# Nanobody edits against a helical face of the flagellar protein FliJ

## The target and its site

The target is the flagellar FliJ protein from Alcaligenaceae, possibly one domain of it. FliJ belongs to the export machinery that bacteria use to build flagella.

Target sequence: MKANASLQTLVDLSQNKVDDAARHLQELRTERDAAHSQLDMLQTYRQDYAQRLLNVGQTGVTMANYHNFRRFIVTLDQAISQQNSVIQALEEKMEQGRQLWYGHLQRLKAYETLIDRRLQTQQVQQQRMEQRNSDEIAARLFTRSQTAY

The binder is a nanobody, and its residues are numbered sequentially along the chain shown.

Starting nanobody sequence: QVQLQESGGGTVQPGGSLKLSCSAAPELFSRGYAIGWFRQAPGQEREFVAGISGSGGSTYYADSVKGRFTISRDNAMNAVYLQMNSVKAEDTAVYYCAAARHVLLLAHGMGIDYWGQGTQVTVSS

The predicted pose of the binder on its target:
Amino acid sequence: MKANASLQTLVDLSQNKVDDAARHLQELRTERDAAHSQLDMLQTYRQDYAQRLLNVGQTGVTMANYHNFRRFIVTLDQAISQQNSVIQALEEKMEQGRQLWYGHLQRLKAYETLIDRRLQTQQVQQQRMEQRNSDEIAARLFTRSQTAY
Amino acid sequence: QVQLQESGGGTVQPGGSLKLSCSAAPELFSRGYAIGWFRQAPGQEREFVAGISGSGGSTYYADSVKGRFTISRDNAMNAVYLQMNSVKAEDTAVYYCAAARHVLLLAHGMGIDYWGQGTQVTVSS
Repeated sequence: MKANASLQTLVDLSQNKVDDAARHLQELRTERDAAHSQLDMLQTYRQDYAQRLLNVGQTGVTMANYHNFRRFIVTLDQAISQQNSVIQALEEKMEQGRQLWYGHLQRLKAYETLIDRRLQTQQVQQQRMEQRNSDEIAARLFTRSQTAY
Repeated sequence: QVQLQESGGGTVQPGGSLKLSCSAAPELFSRGYAIGWFRQAPGQEREFVAGISGSGGSTYYADSVKGRFTISRDNAMNAVYLQMNSVKAEDTAVYYCAAARHVLLLAHGMGIDYWGQGTQVTVSS
């Protein structure tokens, strides 16, 4: 009984760690999804801007305008590259968080198994004691019945 | 439609401190816009001061303000702050909040999607 109460405390603490790790993973997933949305926005912006540059080139463009367009595309490509690095860093954090979460989950399952085994052992011992008491009572009643006769 | 609103401007003595706030529409924060500050002194072109990425992980500063100004982002308040320390007379300007799809665009003064109305900062004894 007391050992099961101590194990239940360990289960409760381990469950909290599982829940905390899961919450952290969800926060990272939200960040990663937001970073992907930003990447999509930048890639669409680049595609639209590149199309406008082609249209301006067909109608004539000054050297100053061409230089400004080119500078913008280079800067936009740098922004896209930075965004890909942000996404990769988040994916690495998510893998680390997934491994931490799994470790906490395995510890929780181990404690739950120990509690189940102790409860089963206690139930078997209680059933054996109750059966022994019932057999003893029946034996006493049988003995009385034999002597009264 | 007001997407960015500055506040906190005023008069400050040289060497003093001032904190500017930029309140942004929640959709700019949820879409991860980079937000930053530009300033324009009389007779000058508008110049980049500081910018912060949508994630808050990347900050950029003009050389003239490095070490004196700090930009920060508060997603819960939908606000970006510019802490101005050790201010100088040449910091006197109208300060504008700006938003772009990436902080590098802010830093190069390109692709600015939204501008605030500006707040005056005056450094005088």

All structures and outcomes described here are computed, and nothing has been measured in the laboratory.

The site lies on target helices. Its nonpolar surface comes from Ala34, Met41, Leu42, Phe72, Leu76, Ala79, Val86 and Leu90, with Tyr45 and Tyr49 adding aromatic rings. Between these sit the polar side chains of Gln38, Gln78, Gln82 and Gln83, and the acid Glu31.

In the starting model, CDR3 carries most of the interface. Binder Arg101 lies against target Met41 and Tyr45, His102 against Leu42, Ala79 and Gln82, and Leu104 and Leu105 against neighboring helix residues. In CDR1, the backbone of Gly32 hydrogen-bonds to target Gln38. In CDR2, Tyr60 hydrogen-bonds to Gln82.

## CDR1 over Gln38, and the start of CDR3

Under G32N together with L105F, the predicted affinity of this binder moves sharply downward. In the starting design, Gly32 offers its backbone to target Gln38 and Leu105 packs against Phe72 and Leu76. The model places neither replacement with confidence. Both new side chains are bulkier, which may crowd the fit, but the pair cannot show which edit matters. The starting design remains the incumbent.

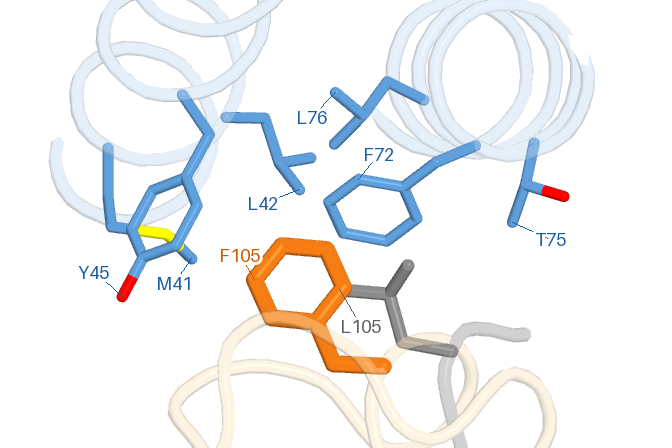
Close-up of L105F, with the old side chain in gray, the new one in orange and target residues including Phe72 and Leu76 in blue. The close-ups each come from a single predicted structure, whose polar contacts are dashed; the discussion ignores those that don't recur across predictions.

Binding to the target after R31E is improved, tentatively, in the predictions, and the edit is carried forward. Arginine at this CDR1 position only grazes target Gln38 and Met41. With glutamate there, the residue's backbone hydrogen-bonds to Gln38, replacing the bond from Gly32. Arg101 also gains packing on Gln38 and Leu42, and His102 on Gln83. The backbone bond does not itself explain a preference for an acidic side chain, so the benefit may come through the loop's position.

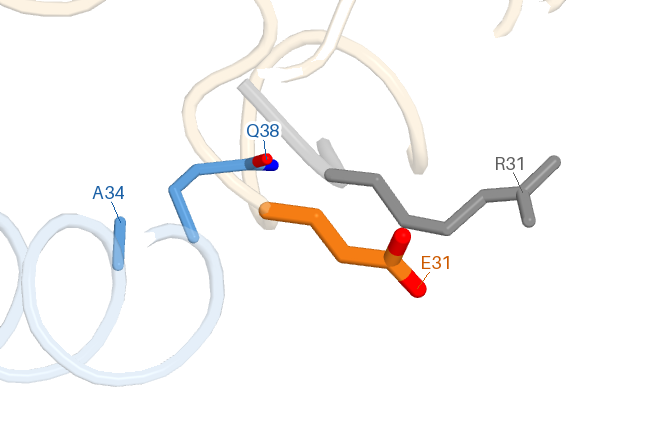
Close-up of R31E beside target residues Ala34 and Gln38.

It seems that H102F, when placed in the incumbent, is strongly unfavorable to predicted binding. His102, in CDR3, packs on target Leu42, Ala79, Gln82 and Gln83, a mixed polar and nonpolar patch. Phenylalanine keeps an aromatic ring but gives up histidine's polar nitrogens, a likely handicap beside two glutamines. Its own position is not modelled confidently, and the incumbent is kept.

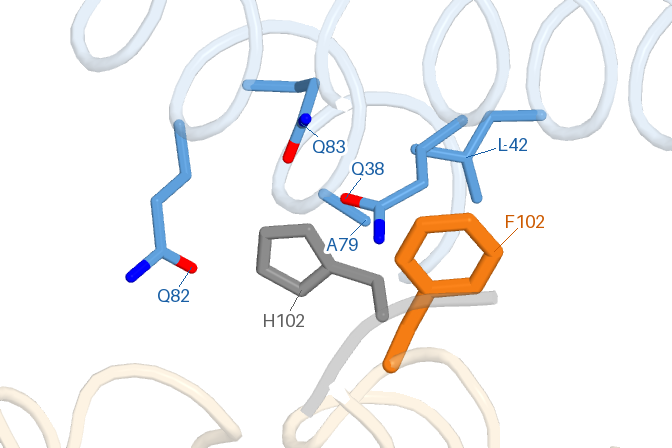
Close-up of H102F near target residues Gln38, Leu42, Ala79, Gln82 and Gln83.

Variant E31D behaves as a badly compromised binder in the predictions. The edit is to binder Glu31, whose backbone bonds to target Gln38. Aspartate has the same charge on a shorter side chain, yet the model no longer settles on a reliable placement. Negative charge alone therefore seems insufficient here, and length may matter too. The incumbent retains glutamate.

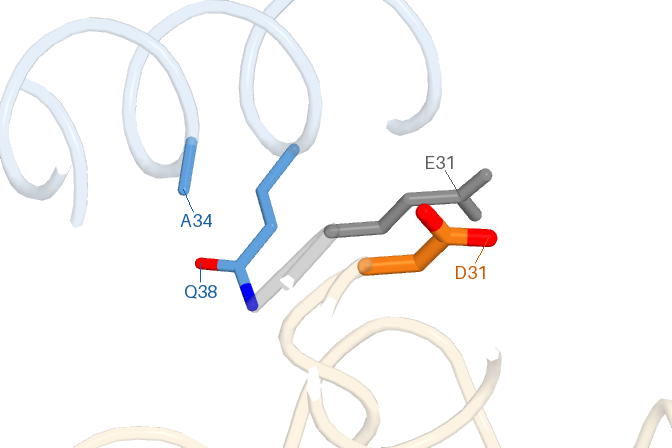
Close-up of E31D beside target residues Ala34 and Gln38.

I'd call S30V plus G32H a clear loser for binding the target, as far as prediction goes. Both positions are in CDR1, where Ser30 lies near target Ala34 and Gly32 makes only light contact with Ala34 and Gln38. Valine removes a hydroxyl, while histidine puts a large side chain where there was none. Added bulk may be the trouble, but the new loop is not confidently placed and the two edits are not separated. Neither is adopted.

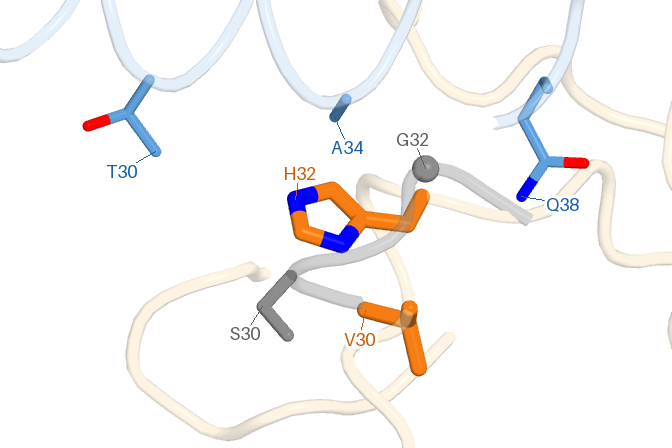
Close-up of S30V and G32H laid onto the earlier design's pose, with target residues Thr30, Ala34 and Gln38.

Assuming the binder acquires R101Y, the complex with the target is predicted to be much less stable. Arg101, in CDR3, spans target Gln38, Met41, Leu42 and Tyr45, pairing a long aliphatic stretch with a charged, polar end. Tyrosine is aromatic and lacks that positive charge, which probably suits this mixed surface less well. No trustworthy contacts can be read for it, and arginine stays in the incumbent.

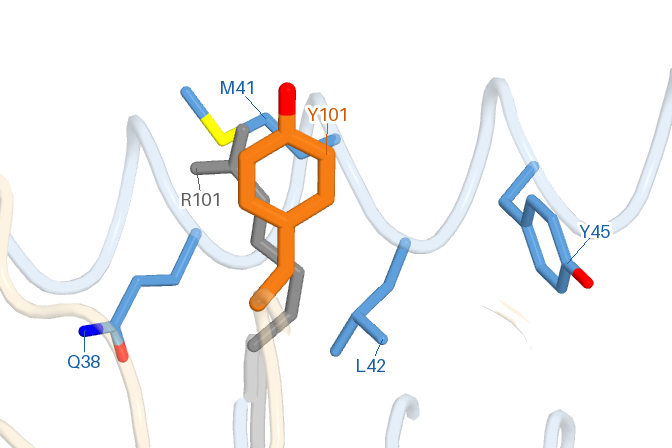
Close-up of R101Y near target residues Gln38, Met41, Leu42 and Tyr45.

## CDR2 beside Glu31 and Val86, with His102 revisited

Under G56P, the predicted affinity of this binder moves upward, and the edit joins the incumbent. Gly56, in CDR2, has no steady contact with the target. Proline there packs on target Val86, a sensible match of two nonpolar side chains. Neighboring Ser55 also gains a hydrogen bond and packing to target Glu31. Proline's rigidity may help hold the loop in place, though the contacts cannot prove it.

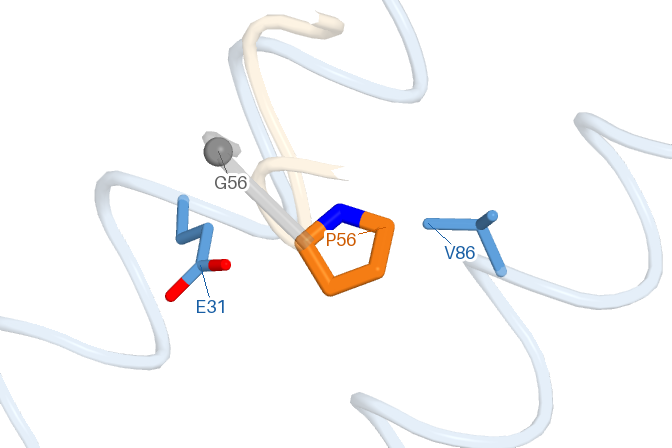
Close-up of G56P, with the old binder laid onto the new pose and target residues Glu31 and Val86 shown.

Binding to the target after H102N is reduced, tentatively but by a large margin, in the predictions. The histidine again starts out packed on target Leu42, Ala79, Gln82 and Gln83. Asparagine is polar but smaller and has no ring, so it probably covers the nonpolar part of this patch poorly. Together with the phenylalanine result, this suggests that ring and polarity are both useful. The model is unsure where asparagine sits, and histidine remains.

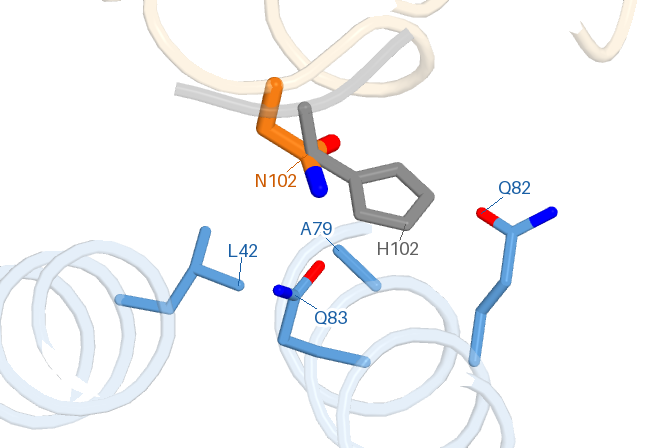
Close-up of H102N near target residues Leu42, Ala79, Gln82 and Gln83.

It seems that S55Y and H102F, when placed together in the incumbent, are strongly unfavorable to predicted binding. Ser55 is the small CDR2 residue bonded to target Glu31, and His102 holds its usual CDR3 patch. Neither replacement receives a dependable position. Since H102F alone also fares far worse in an earlier background, the result says little about S55Y, although tyrosine's bulk could disturb the serine's close contact. The incumbent is unchanged.

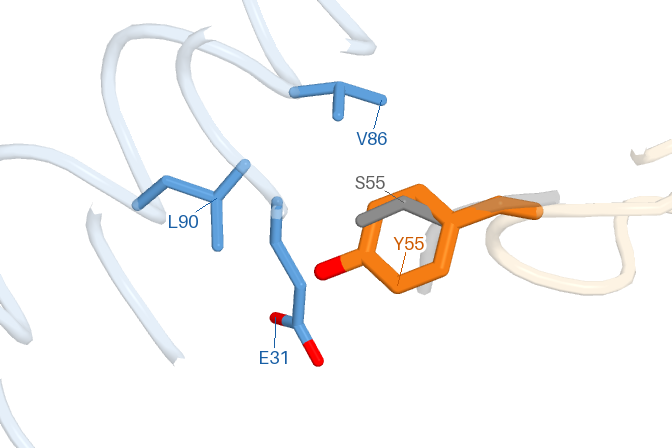
Close-up of S55Y near target residues Glu31, Val86 and Leu90.

## Arg101, Tyr33 and the edges of CDR1 and CDR2

Variant R101P behaves as a severely compromised binder in the predictions. In the incumbent, Arg101 hydrogen-bonds to target Gln38 and Tyr45 and packs on both, as well as on Met41 and Leu42. Proline still packs on Met41, Leu42 and Tyr45, but its side chain cannot hydrogen-bond, and the contact with Gln38 disappears. New packing of binder Tyr33 on Met41 does not appear to compensate. Arginine is retained.

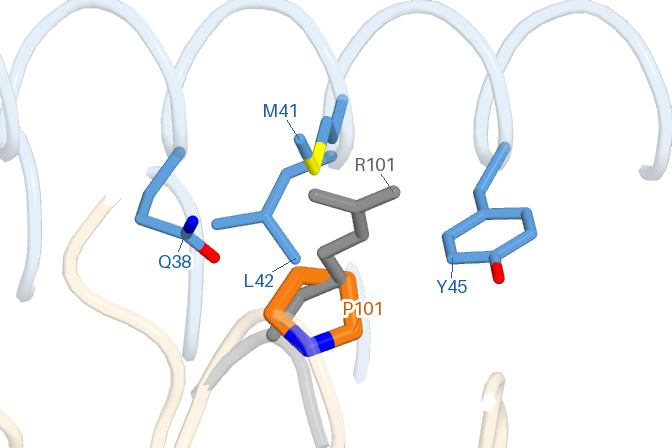
Close-up of R101P near target residues Gln38, Met41, Leu42 and Tyr45.

I'd call Y33L a marked loser for binding the target, again by prediction. Tyr33, in CDR1, only skims target Gln38, whereas leucine packs on Met41 and His102 gains a hydrogen bond to Gln82. Against that, Ser55 loses its contacts with target Glu31, and Arg101 no longer packs on Gln38. Leucine lacks tyrosine's ring and hydroxyl, and the losses around it probably outweigh the added greasy contact. The incumbent keeps tyrosine.

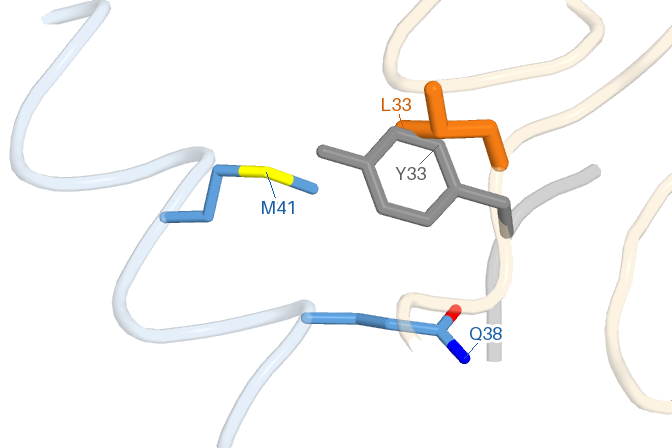
Close-up of Y33L beside target residues Gln38 and Met41.

Assuming the binder acquires Y60S, the complex with the target is predicted to be about as stable as before. By this stage Tyr60, in CDR2, makes only slight contact with target Gln82, and serine makes no steady contact at all. Losing so weak a touch plausibly costs little. With no gain to carry forward, the incumbent keeps Tyr60.

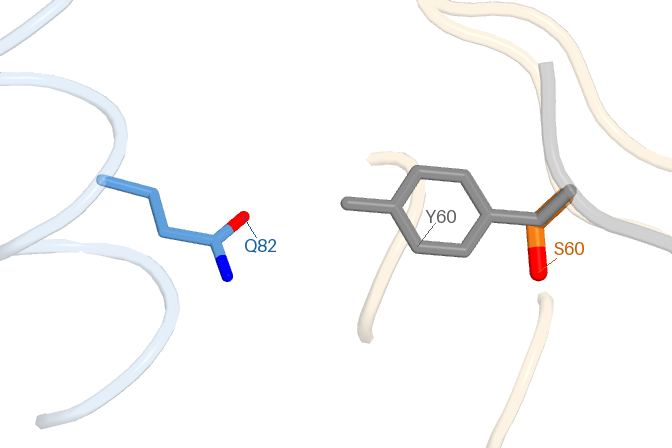
Close-up of Y60S beside target residue Gln82.

Under E31R, which restores the starting residue in CDR1, the predicted affinity of this binder moves downward. Binder Glu31 gives up its backbone bond to target Gln38, and arginine merely brushes Gln38 and Met41. The contacts of Ser55 with target Glu31 vanish as well, as does Arg101's packing on Gln38. This mirrors the earlier gain from R31E, but why the acidic side chain favors this arrangement is still not clear from the contacts. Glutamate stays.

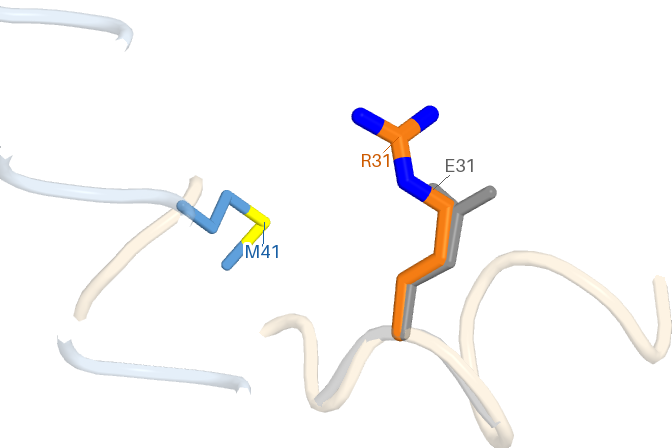
Close-up of E31R, with the old binder laid onto the new pose and target residue Met41 shown.

## The far end of CDR3 at Tyr45 and Tyr49, and Arg101 again

Binding to the target after Y60L and G111L is improved, tentatively, in the predictions, and both edits enter the incumbent. Leu60 makes no steady contact in CDR2. Leu111, near the end of CDR3, packs on target Tyr45 and Tyr49, where glycine only touched Phe72 lightly. Met110 also gains packing on Leu76, while Arg101 loses contacts with Leu42 and Tyr45, and Leu105 with Phe72. Nonpolar cover over the two tyrosines is the likelier source of the gain, but neither edit is tested alone.

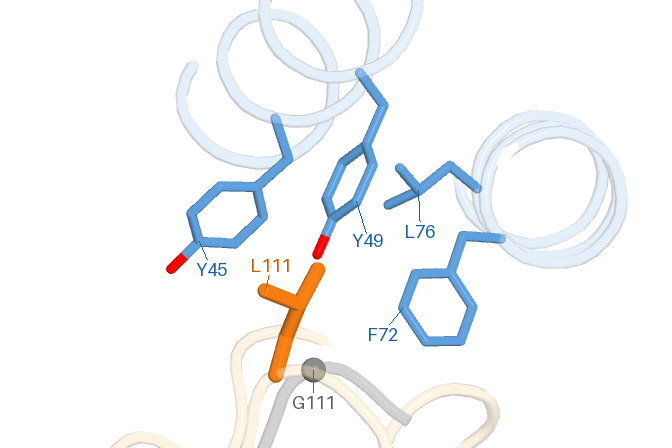
Close-up of G111L near target residues Tyr45, Tyr49, Phe72 and Leu76.

It seems that R101G, when placed in the incumbent, is unfavorable to predicted binding. Arg101 now hydrogen-bonds to target Gln38 and packs on Gln38, Met41 and Tyr45. Glycine has no side chain to do this and barely reaches Gln38. The predicted loss is smaller than with tyrosine or proline, a difference the contacts do not explain. Arginine remains in the incumbent.

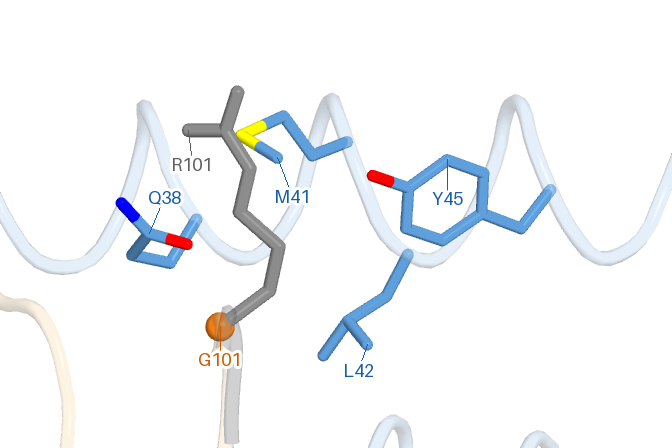
Close-up of R101G near target residues Gln38, Met41, Leu42 and Tyr45.

## The complete interface

The overall best design carries R31E, G56P, Y60L and G111L, and is predicted to bind far better than the starting design. Its modelled interface is only moderately confident.

Final nanobody sequence: QVQLQESGGGTVQPGGSLKLSCSAAPELFSEGYAIGWFRQAPGQEREFVAGISGSPGSTLYADSVKGRFTISRDNAMNAVYLQMNSVKAEDTAVYYCAAARHVLLLAHGMLIDYWGQGTQVTVSS

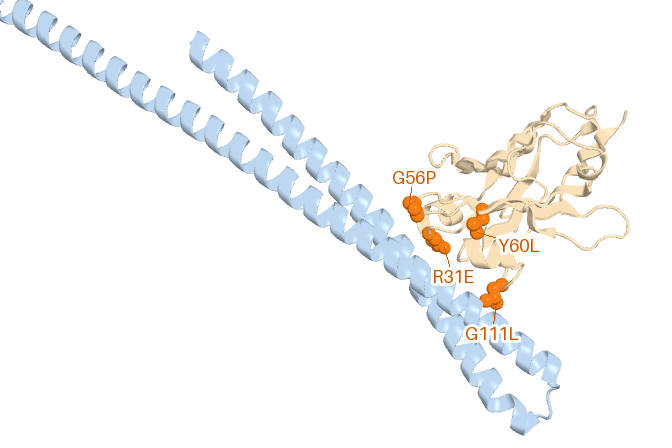
The whole final complex, with the target in pale blue, the binder in pale orange and the side chains that differ from the start as orange spheres.

## What this target wants from a binder

The predictions favor a CDR3 that matches the mixed character of the helices. Position 101 wants arginine, long and able to hydrogen-bond, across target Gln38, Met41 and Tyr45; tyrosine, proline and glycine all lose ground. Position 102 wants histidine against Leu42, Ala79, Gln82 and Gln83, since neither a purely nonpolar ring nor a small polar side chain suffices. Leucine at 111 appears useful over Tyr45 and Tyr49, with the caution that it arrives alongside Y60L.

In CDR1, position 31 favors glutamate over both aspartate and arginine, and position 33 favors tyrosine over leucine. In CDR2, proline at 56 suits Val86, and Ser55 is worth keeping near target Glu31, although its replacement is never tested alone. Position 60 seems tolerant, at least of serine.

What the predictions advise against is trading away the polar reach of Arg101 or the polar ring of His102. Larger side chains at position 32 also look risky, but both examples come with a second edit, so that lesson stays provisional, as does any verdict on L105F.